The target is an antibiotic biosynthesis monooxygenase from Micromonospora, or possibly one domain of it: MLTLVAIVEFPTGAESDGQRYEDDVLALLGRHGGELERRLRSTAGRSEVHVIRFADRAGYESFLVDPQRAALRTALGEAAPTTRVIEVHEV

The starting binder is a nanobody, numbered sequentially along its chain: EVQLVESGGGVVQPGGSLRLSCVASRIISGRSSMAWYRQTPGNQRDWLATISRLGFTDYADSVKGRFTVSRDNAKNTVYLQMNSLRPEDTALYYCRDANQGYWGQGTLVTVSS

Predicted starting complex, target first:
Amino acid sequence: MLTLVAIVEFPTGAESDGQRYEDDVLALLGRHGGELERRLRSTAGRSEVHVIRFADRAGYESFLVDPQRAALRTALGEAAPTTRVIEVHEV
Amino acid sequence: EVQLVESGGGVVQPGGSLRLSCVASRIISGRSSMAWYRQTPGNQRDWLATISRLGFTDYADSVKGRFTVSRDNAKNTVYLQMNSLRPEDTALYYCRDANQGYWGQGTLVTVSS
């Protein structure tokens, strides 16, 4: 079991496009053994925090190289959000 | 308050069919991506199918060709048509809002002779 926190930042003016991109990317998690546990959006809508679990690291790695995920990001171009990922566990 | 309610589970013989429904409460309106999962005792939930917010579908290899996911956005309902059922399809079936992470309570499908 792998648990991740993704901190997503949208470029100024691209918040709606970035949020829709995240909608489409999150729908891909299931085929990689991933699940979205929590999705939080900052009050101004410029950031999101996602808590994601994968059954194993192999699933996470396959998600990172998913051709559909890559295509979605390419279509967004310079409007694509930046994401920082932190591996976490319960304390 | 948002809830997902599955229905349509039951007992069926091998080779039979069932149609599961997942109804969202009033608060989830419109076009979330929705998914179906199943779980057997002592195991993690297995992904089965996703229907995207735009209606595109994807299936796990284990069910491709036998199961069909569809949606009726006017009714806030997602369906799973299950054909050619096998004993190994016996499980608790869940729907999920893939964009928000919500789960339903599950509906039991039992395939036995």
């Amino acid at each position: 079991m792998l648990t991740l926190v993704a901190i997503v930042e949208f470029p100024t003016g691209a918040e709606s496009d970035g949020q829709r991109y995240e909608d489409d990317v999150l729908a891909l998690l299931g085929r990689h053994g991933g699940e979205l546990e929590r999705r939080l959006r900052s009050t101004a809508g410029r950031s999101e925090v996602h808590v994601i679990r994968f059954a194993d690291r192999a699933g996470y790695e396959s998600f990172l190289v998913d051709p559909q995920r890559a295509a979605l990001r390419t279509a967004l171009g310079e409007a694509a959000p930046t994401t920082r990922v932190i591996e976490v566990h319960e304390v | 308050e948002v809830q997902l309610v599955e229905s349509g589970g039951g007992v069926v013989q091998p080779g039979g069919s069932l149609r599961l429904s997942c109804v969202a409460s009033r608060i989830i309106s419109g076009r979330s991506s929705m998914a179906w999962y199943r779980q057997t005792p002592g195991n993690q939930r297995d992904w089965l199918a996703t229907i995207s917010r735009l209606g595109f579908t994807d299936y796990a290899d284990s069910v491709k060709g036998r199961f069909t996911v569809s949606r009726d956005n006017a009714k806030n309902t997602v369906y799973l048509q299950m054909n050619s059922l096998r004993p190994e399809d016996t499980a608790l079936y869940y729907c999920r809002d893939a964009n928000q992470g919500y789960w339903g309570q599950g509906t039991l499908v039992t395939v036995s002779s």

The site centers on a helical stretch of the target, from Arg20 to Arg31, and a neighboring strand, from Gly34 to Arg39. Every structure and every change in binding described here is a prediction rather than a measurement. Each mutant is built on and compared with the template, meaning the best design so far.

What do A98V and N99H do in CDR3? Ala98 grazes the target's Leu26, Ala27 and Leu36, while Asn99 packs on its Asp23 and hydrogen-bonds to the backbone at Asp23 and Arg39. The pair is computed to be unfavorable. Val98 settles against Ala27 and His99 keeps the Asp23 contacts, but the backbone bond to Arg39 disappears, a plausible cost.

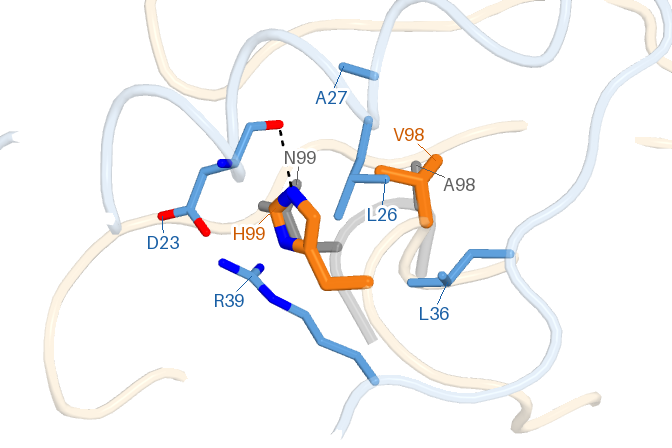
A98V and N99H near the target's Asp23, Ala27 and Arg39, with old side chains gray, new ones orange and target residues blue. Dashes in these pictures mark polar contacts in a single prediction; the text counts only contacts that most of the models share.

How do L54Y and N99S fare? Leu54, in CDR2, has no stable contact, and Asn99 bridges the target's Asp23 and Arg39. This mutant is computed to be favorable and becomes the template. Tyr54 hydrogen-bonds to the target's Asp24, and Ser99 preserves asparagine's contacts. The binder's Ala98 now packs on Ala27 and its Gln100 bonds to Asp23, so either mutation could be responsible.

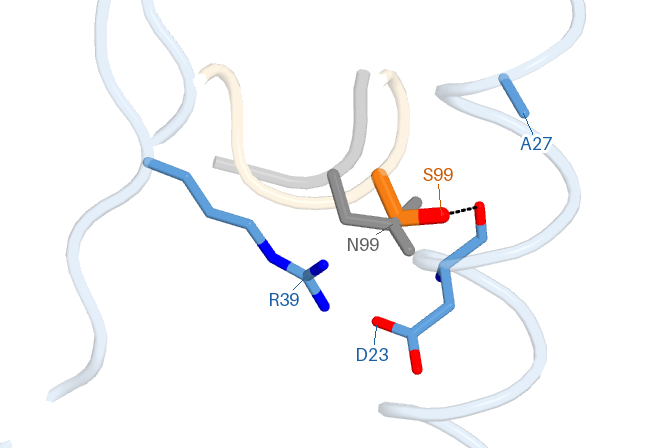
N99S with the target's Asp23, Ala27 and Arg39.

What follows from G30S, Y54D and D58F? The binder's Gly30 makes no lasting contact, Tyr54 bonds to the target's Asp24, and Asp58 forms a salt bridge with its Arg31. The set is computed to be strongly unfavorable, and no reliable pose emerges. Removing the bridge and placing a negative charge near Asp24 could both hurt.

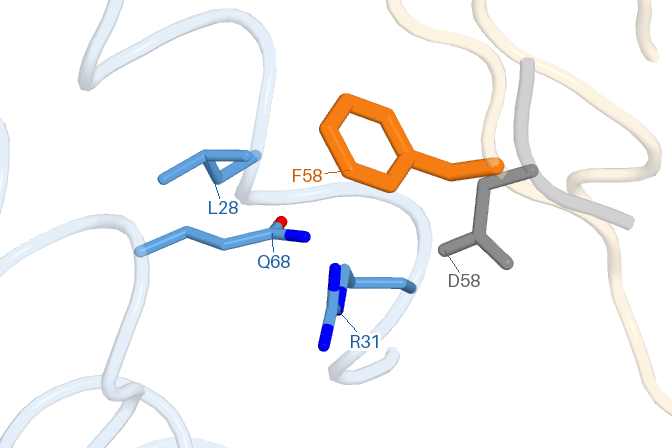
D58F with the target's Leu28, Arg31 and Gln68.

What about R53I, Y54K and A98I? The binder's Arg53 forms a salt bridge with the target's Asp24 and lies against its like-charged Arg20; Tyr54 bonds to Asp24, and Ala98 packs on Ala27. These mutations are computed to be very unfavorable, leaving the pose uncertain. Replacing both partners of Asp24, or crowding the helix with isoleucine, may explain it.

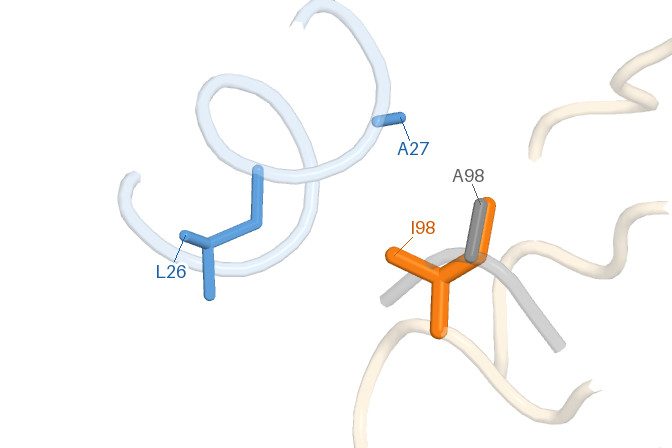
A98I with the target's Leu26 and Ala27.

What does a methyl group do in G101A? Gly101 only brushes the target's Leu36. The mutation is computed to be favorable and is carried forward. Ala101 packs on the strand at Leu36, Glu37 and Arg38, although the binder's Ser99 and Gln100 lose their hydrogen bonds to Asp23. The added packing, perhaps with a stiffer loop, apparently outweighs that loss.

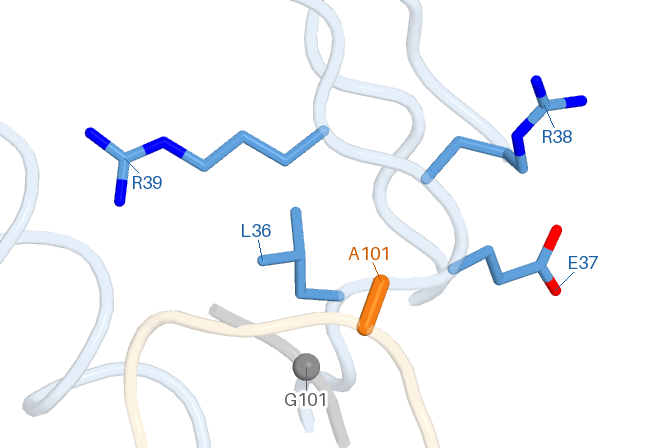
G101A with the target's Leu36, Glu37, Arg38 and Arg39.

How does the binder respond to R96G? Arg96, in CDR3, hydrogen-bonds to the backbone of the target's Leu36. The change is computed to be highly unfavorable. Gly96 holds no stable contact, and Ala101 slips off the target's Arg38. Arginine's long side chain probably anchors the loop to the strand.

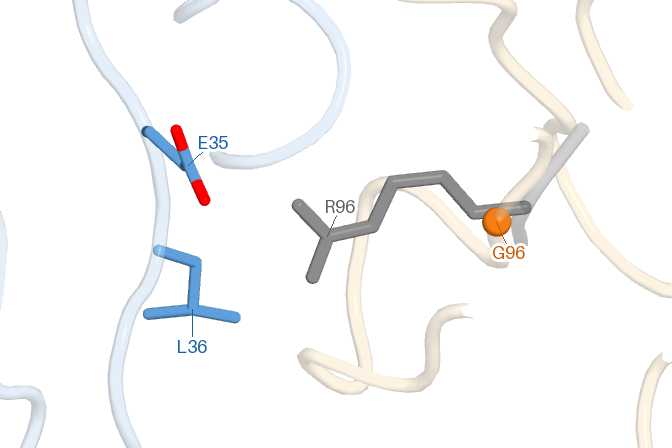
R96G with the target's Glu35 and Leu36.

What happens with R53N and S99G? The binder's Arg53 contacts the target's Arg20 and Asp24, while Ser99 packs on Asp23 and makes a backbone bond to Arg39. Together they are computed to be unfavorable. Asn53 hardly reaches its partners, Gly99 keeps only the backbone bond, and Tyr54 lets go of Asp24. The shorter side chains seem to loosen the hold on the helix.

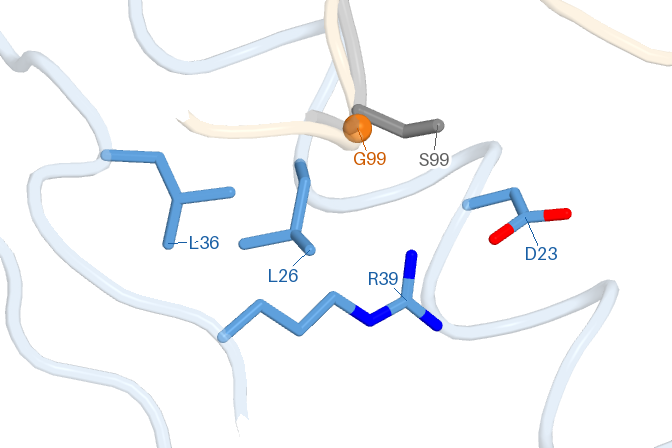
S99G with the target's Asp23, Leu26, Leu36 and Arg39.

Where do D58T, A98F and S99T lead? Asp58 pairs with the target's Arg31, Ala98 rests on Ala27, and Ser99 contacts Asp23 and Arg39. The combination is computed to be unfavorable. Phe98 packs on Leu26 and Ala27 and makes a backbone bond to Arg39, but both threonines barely meet the target. Tyr54 also loses Asp24 and Ala101 loses Glu37, so the new packing probably cannot repay the losses.

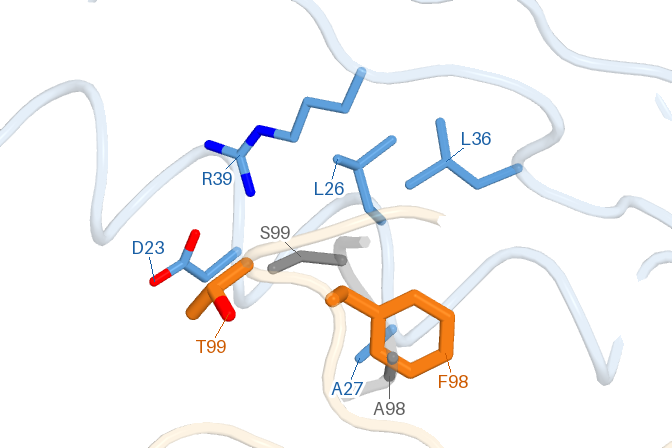
A98F and S99T near the target's Asp23, Leu26, Ala27 and Arg39, with the old binder laid onto the new pose.

What is the effect of I28K, T50L and Y54F? Ile28, in CDR1, has no stable contact, Thr50 skims the target's Ala27, and Tyr54 bonds to its Asp24. Computed to be favorable, this mutant becomes the template. Phe54 packs on Asp24 in place of the hydrogen bond, while Lys28 stays free and Leu50 still only skims Ala27. These contacts do not reveal the source of the gain.

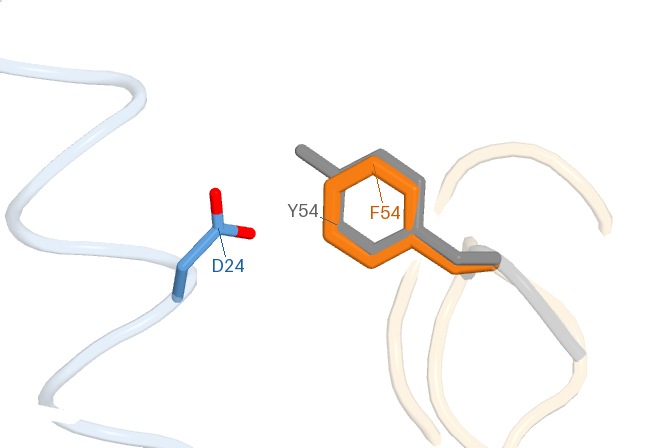
Y54F with the target's Asp24.

How do L50A, F56A and D58E compare? Leu50 lightly touches the target's Ala27, Phe56 grazes its Arg31 and Gln68, and Asp58 pairs with Arg31. The mutant is computed to be markedly unfavorable and yields no dependable pose. Glutamate keeps the charge, so losing two large side chains that may support CDR2 is a reasonable, unproven suspect.

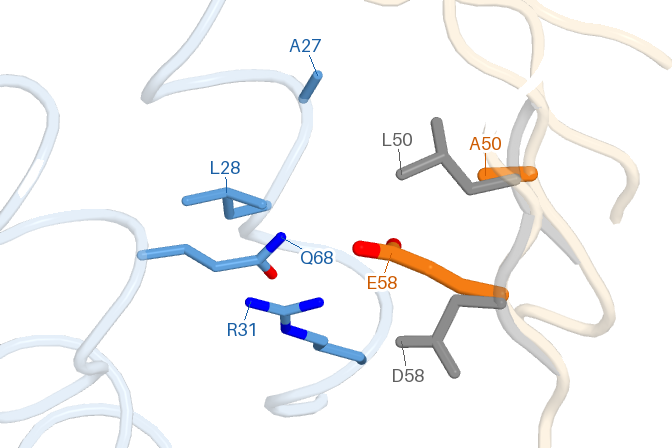
D58E and L50A near the target's Ala27, Leu28, Arg31 and Gln68, with the mutant laid onto the template's pose.

What does S52T change? Ser52, in CDR2, has no lasting contact with the target. The mutation is computed to be about neutral, and the template stays. Thr52 is equally uninvolved, which likely explains the tolerance. A salt bridge from the binder's framework Arg45 to the target's Glu35 drops out at no evident cost.

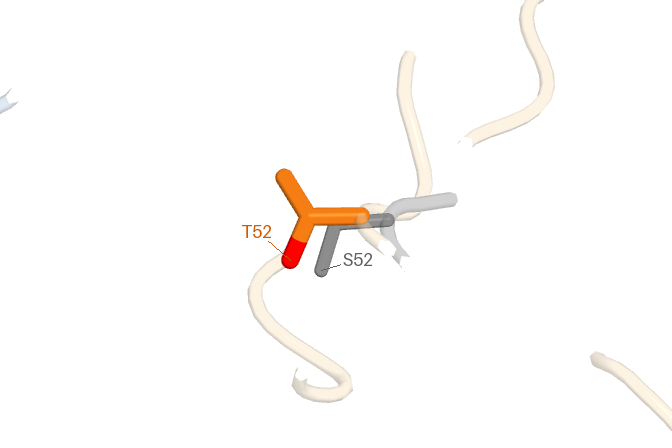
S52T, with no target residue close enough to be drawn.

And if S29K accompanies S52T? Neither serine engages the target steadily. Predicted binding is essentially unchanged, so neither mutation is kept. Lys29 just reaches the target's Arg20, Thr52 stays free, Leu50 packs on Ala27, and the Arg45 bridge is again absent. Both positions appear peripheral.

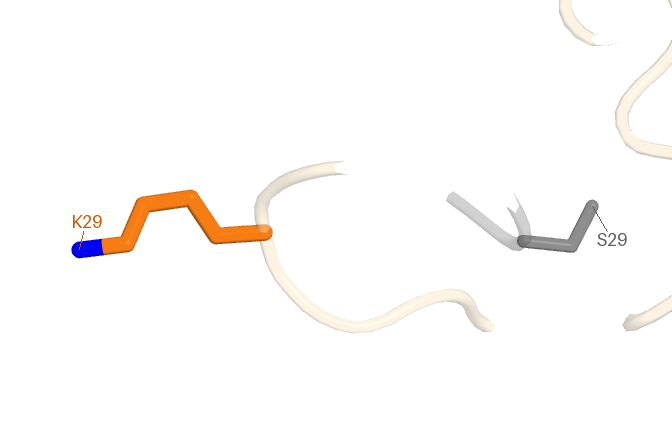
S29K, with the old binder laid onto the new pose and no target residue close enough to be drawn.

What comes of S99Y? Ser99 packs on the target's Asp23 and makes a backbone bond to its Arg39. This mutation is computed to be strongly unfavorable. Tyr99 gives up both contacts and bonds to the target's Arg41. Although Leu50 gains packing on Ala27 and Arg96 a salt bridge with Glu35, Phe54 leaves Asp24 and Ala101 leaves Leu36. The ring is probably too large, shifting the interface.

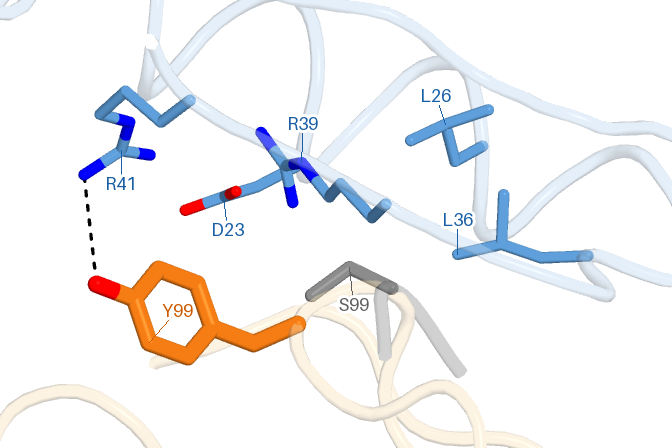
S99Y with the target's Asp23, Arg39 and Arg41.

What do G30P and F54Y bring? The binder's Gly30 has no stable contact, and Phe54 packs on the target's Asp24. The pair is computed to be roughly neutral and is not adopted. Pro30 stays out of contact, while Tyr54 both packs on Asp24 and hydrogen-bonds to it. The hydroxyl may merely exchange bonds to water for one to the target.

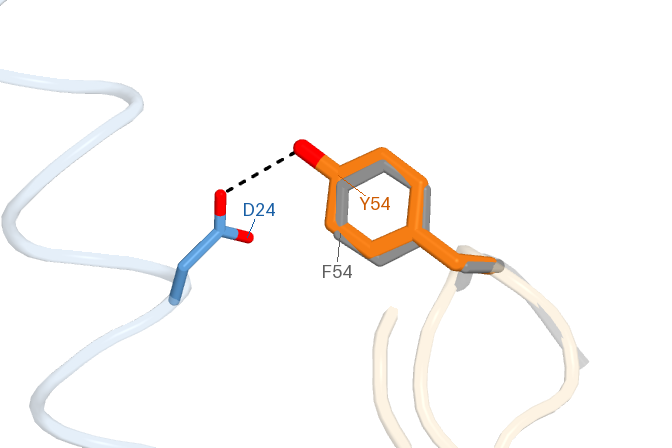
F54Y with the target's Asp24.

How do F54L, D58E and A101I perform? Phe54 rests on the target's Asp24, Asp58 pairs with Arg31, and Ala101 packs on Leu36, Glu37 and Arg38. The trio is computed to be unfavorable. Glu58 keeps the bridge and adds packing, and Ile101 retains alanine's partners, but Leu54 scarcely touches Asp24. The binder's Arg45 and Trp103 both lose the target's Glu35. The missing ring or extra bulk at 101 could be responsible.

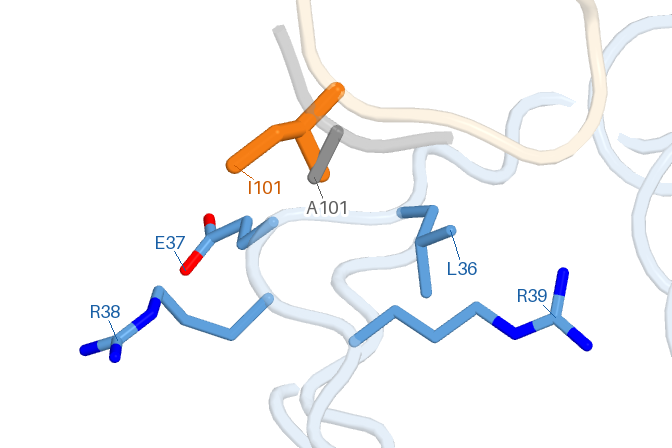
A101I with the target's Leu36, Glu37, Arg38 and Arg39.

What does reversing a charge with R53E do? The binder's Arg53 pairs with the target's Asp24 but sits against its positive Arg20. The reversal is computed to be unfavorable. Glu53 does form a salt bridge with Arg20, yet the bridge to Asp24 goes, as does the packing of Phe54. Asp24 appears to be the more valuable partner.

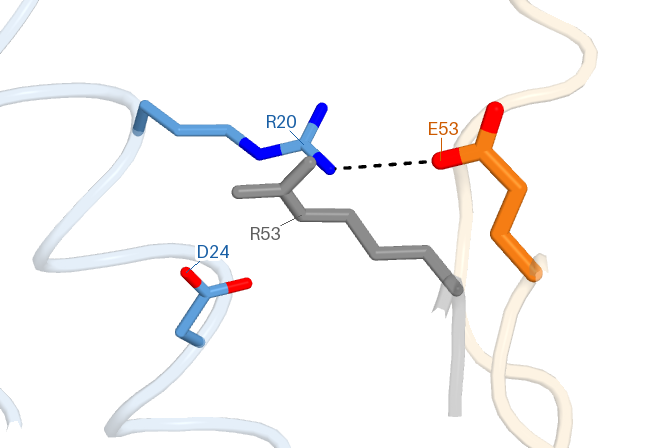
R53E with the target's Arg20 and Asp24.

What results from S29K with F54Y? Ser29 has no steady partner, and Phe54 packs on the target's Asp24. The mutant is computed to be about neutral, leaving the template in place. Lys29 approaches the target's like-charged Arg41, and Tyr54 again packs on and bonds to Asp24. The two rings look interchangeable, suggesting that the earlier gain involving Y54F owed more to I28K or T50L.

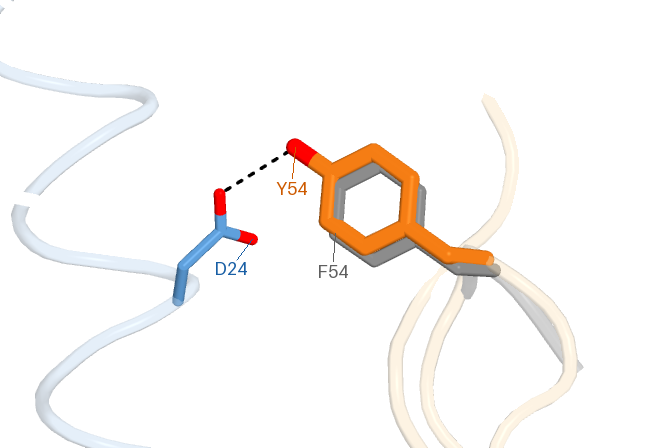
F54Y with the target's Asp24.

The best design carries I28K, T50L, L54F, N99S and G101A. Its modelled interface is confident, and its predicted binding is far better than that of the starting nanobody: EVQLVESGGGVVQPGGSLRLSCVASRIKSGRSSMAWYRQTPGNQRDWLALISRFGFTDYADSVKGRFTVSRDNAKNTVYLQMNSLRPEDTALYYCRDASQAYWGQGTLVTVSS

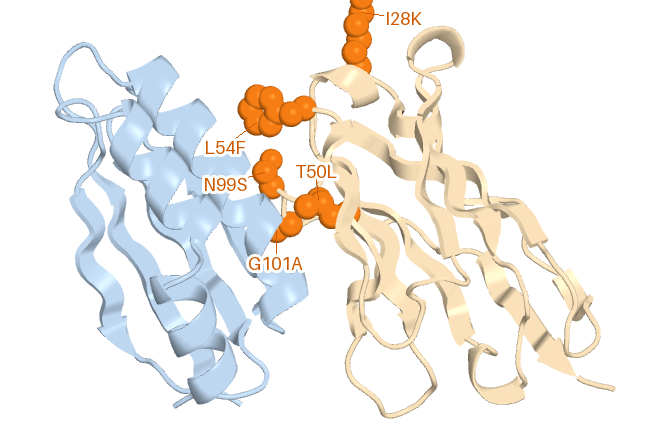
The whole final complex, with the target pale blue, the binder pale orange and side chains that differ from the start as orange spheres.

Along the target's helix, the predictions favor arginine at binder position 53 and an aromatic ring at 54, both facing Asp24. They also favor an acid at 58 opposite Arg31, though that position is only tested alongside others. Framework Trp47 covers the target's Gly30 and Arg31, while Arg45 and Trp103 meet its Glu35; none of these three is mutated.

In CDR3, the predictions favor Arg96 reaching the backbone of the target's Leu36, surrounded by small side chains: alanine at 98 against Ala27, serine at 99 between Asp23 and Arg39, and alanine at 101 on the strand. Binder positions 29, 30 and 52 tolerate the few changes tried in the neutral mutants. The predictions argue against stripping Arg96, putting a large ring at 99 or reversing the charge at 53, and, less certainly, against enlarging 98 or 101 or trimming 50 and 56 together.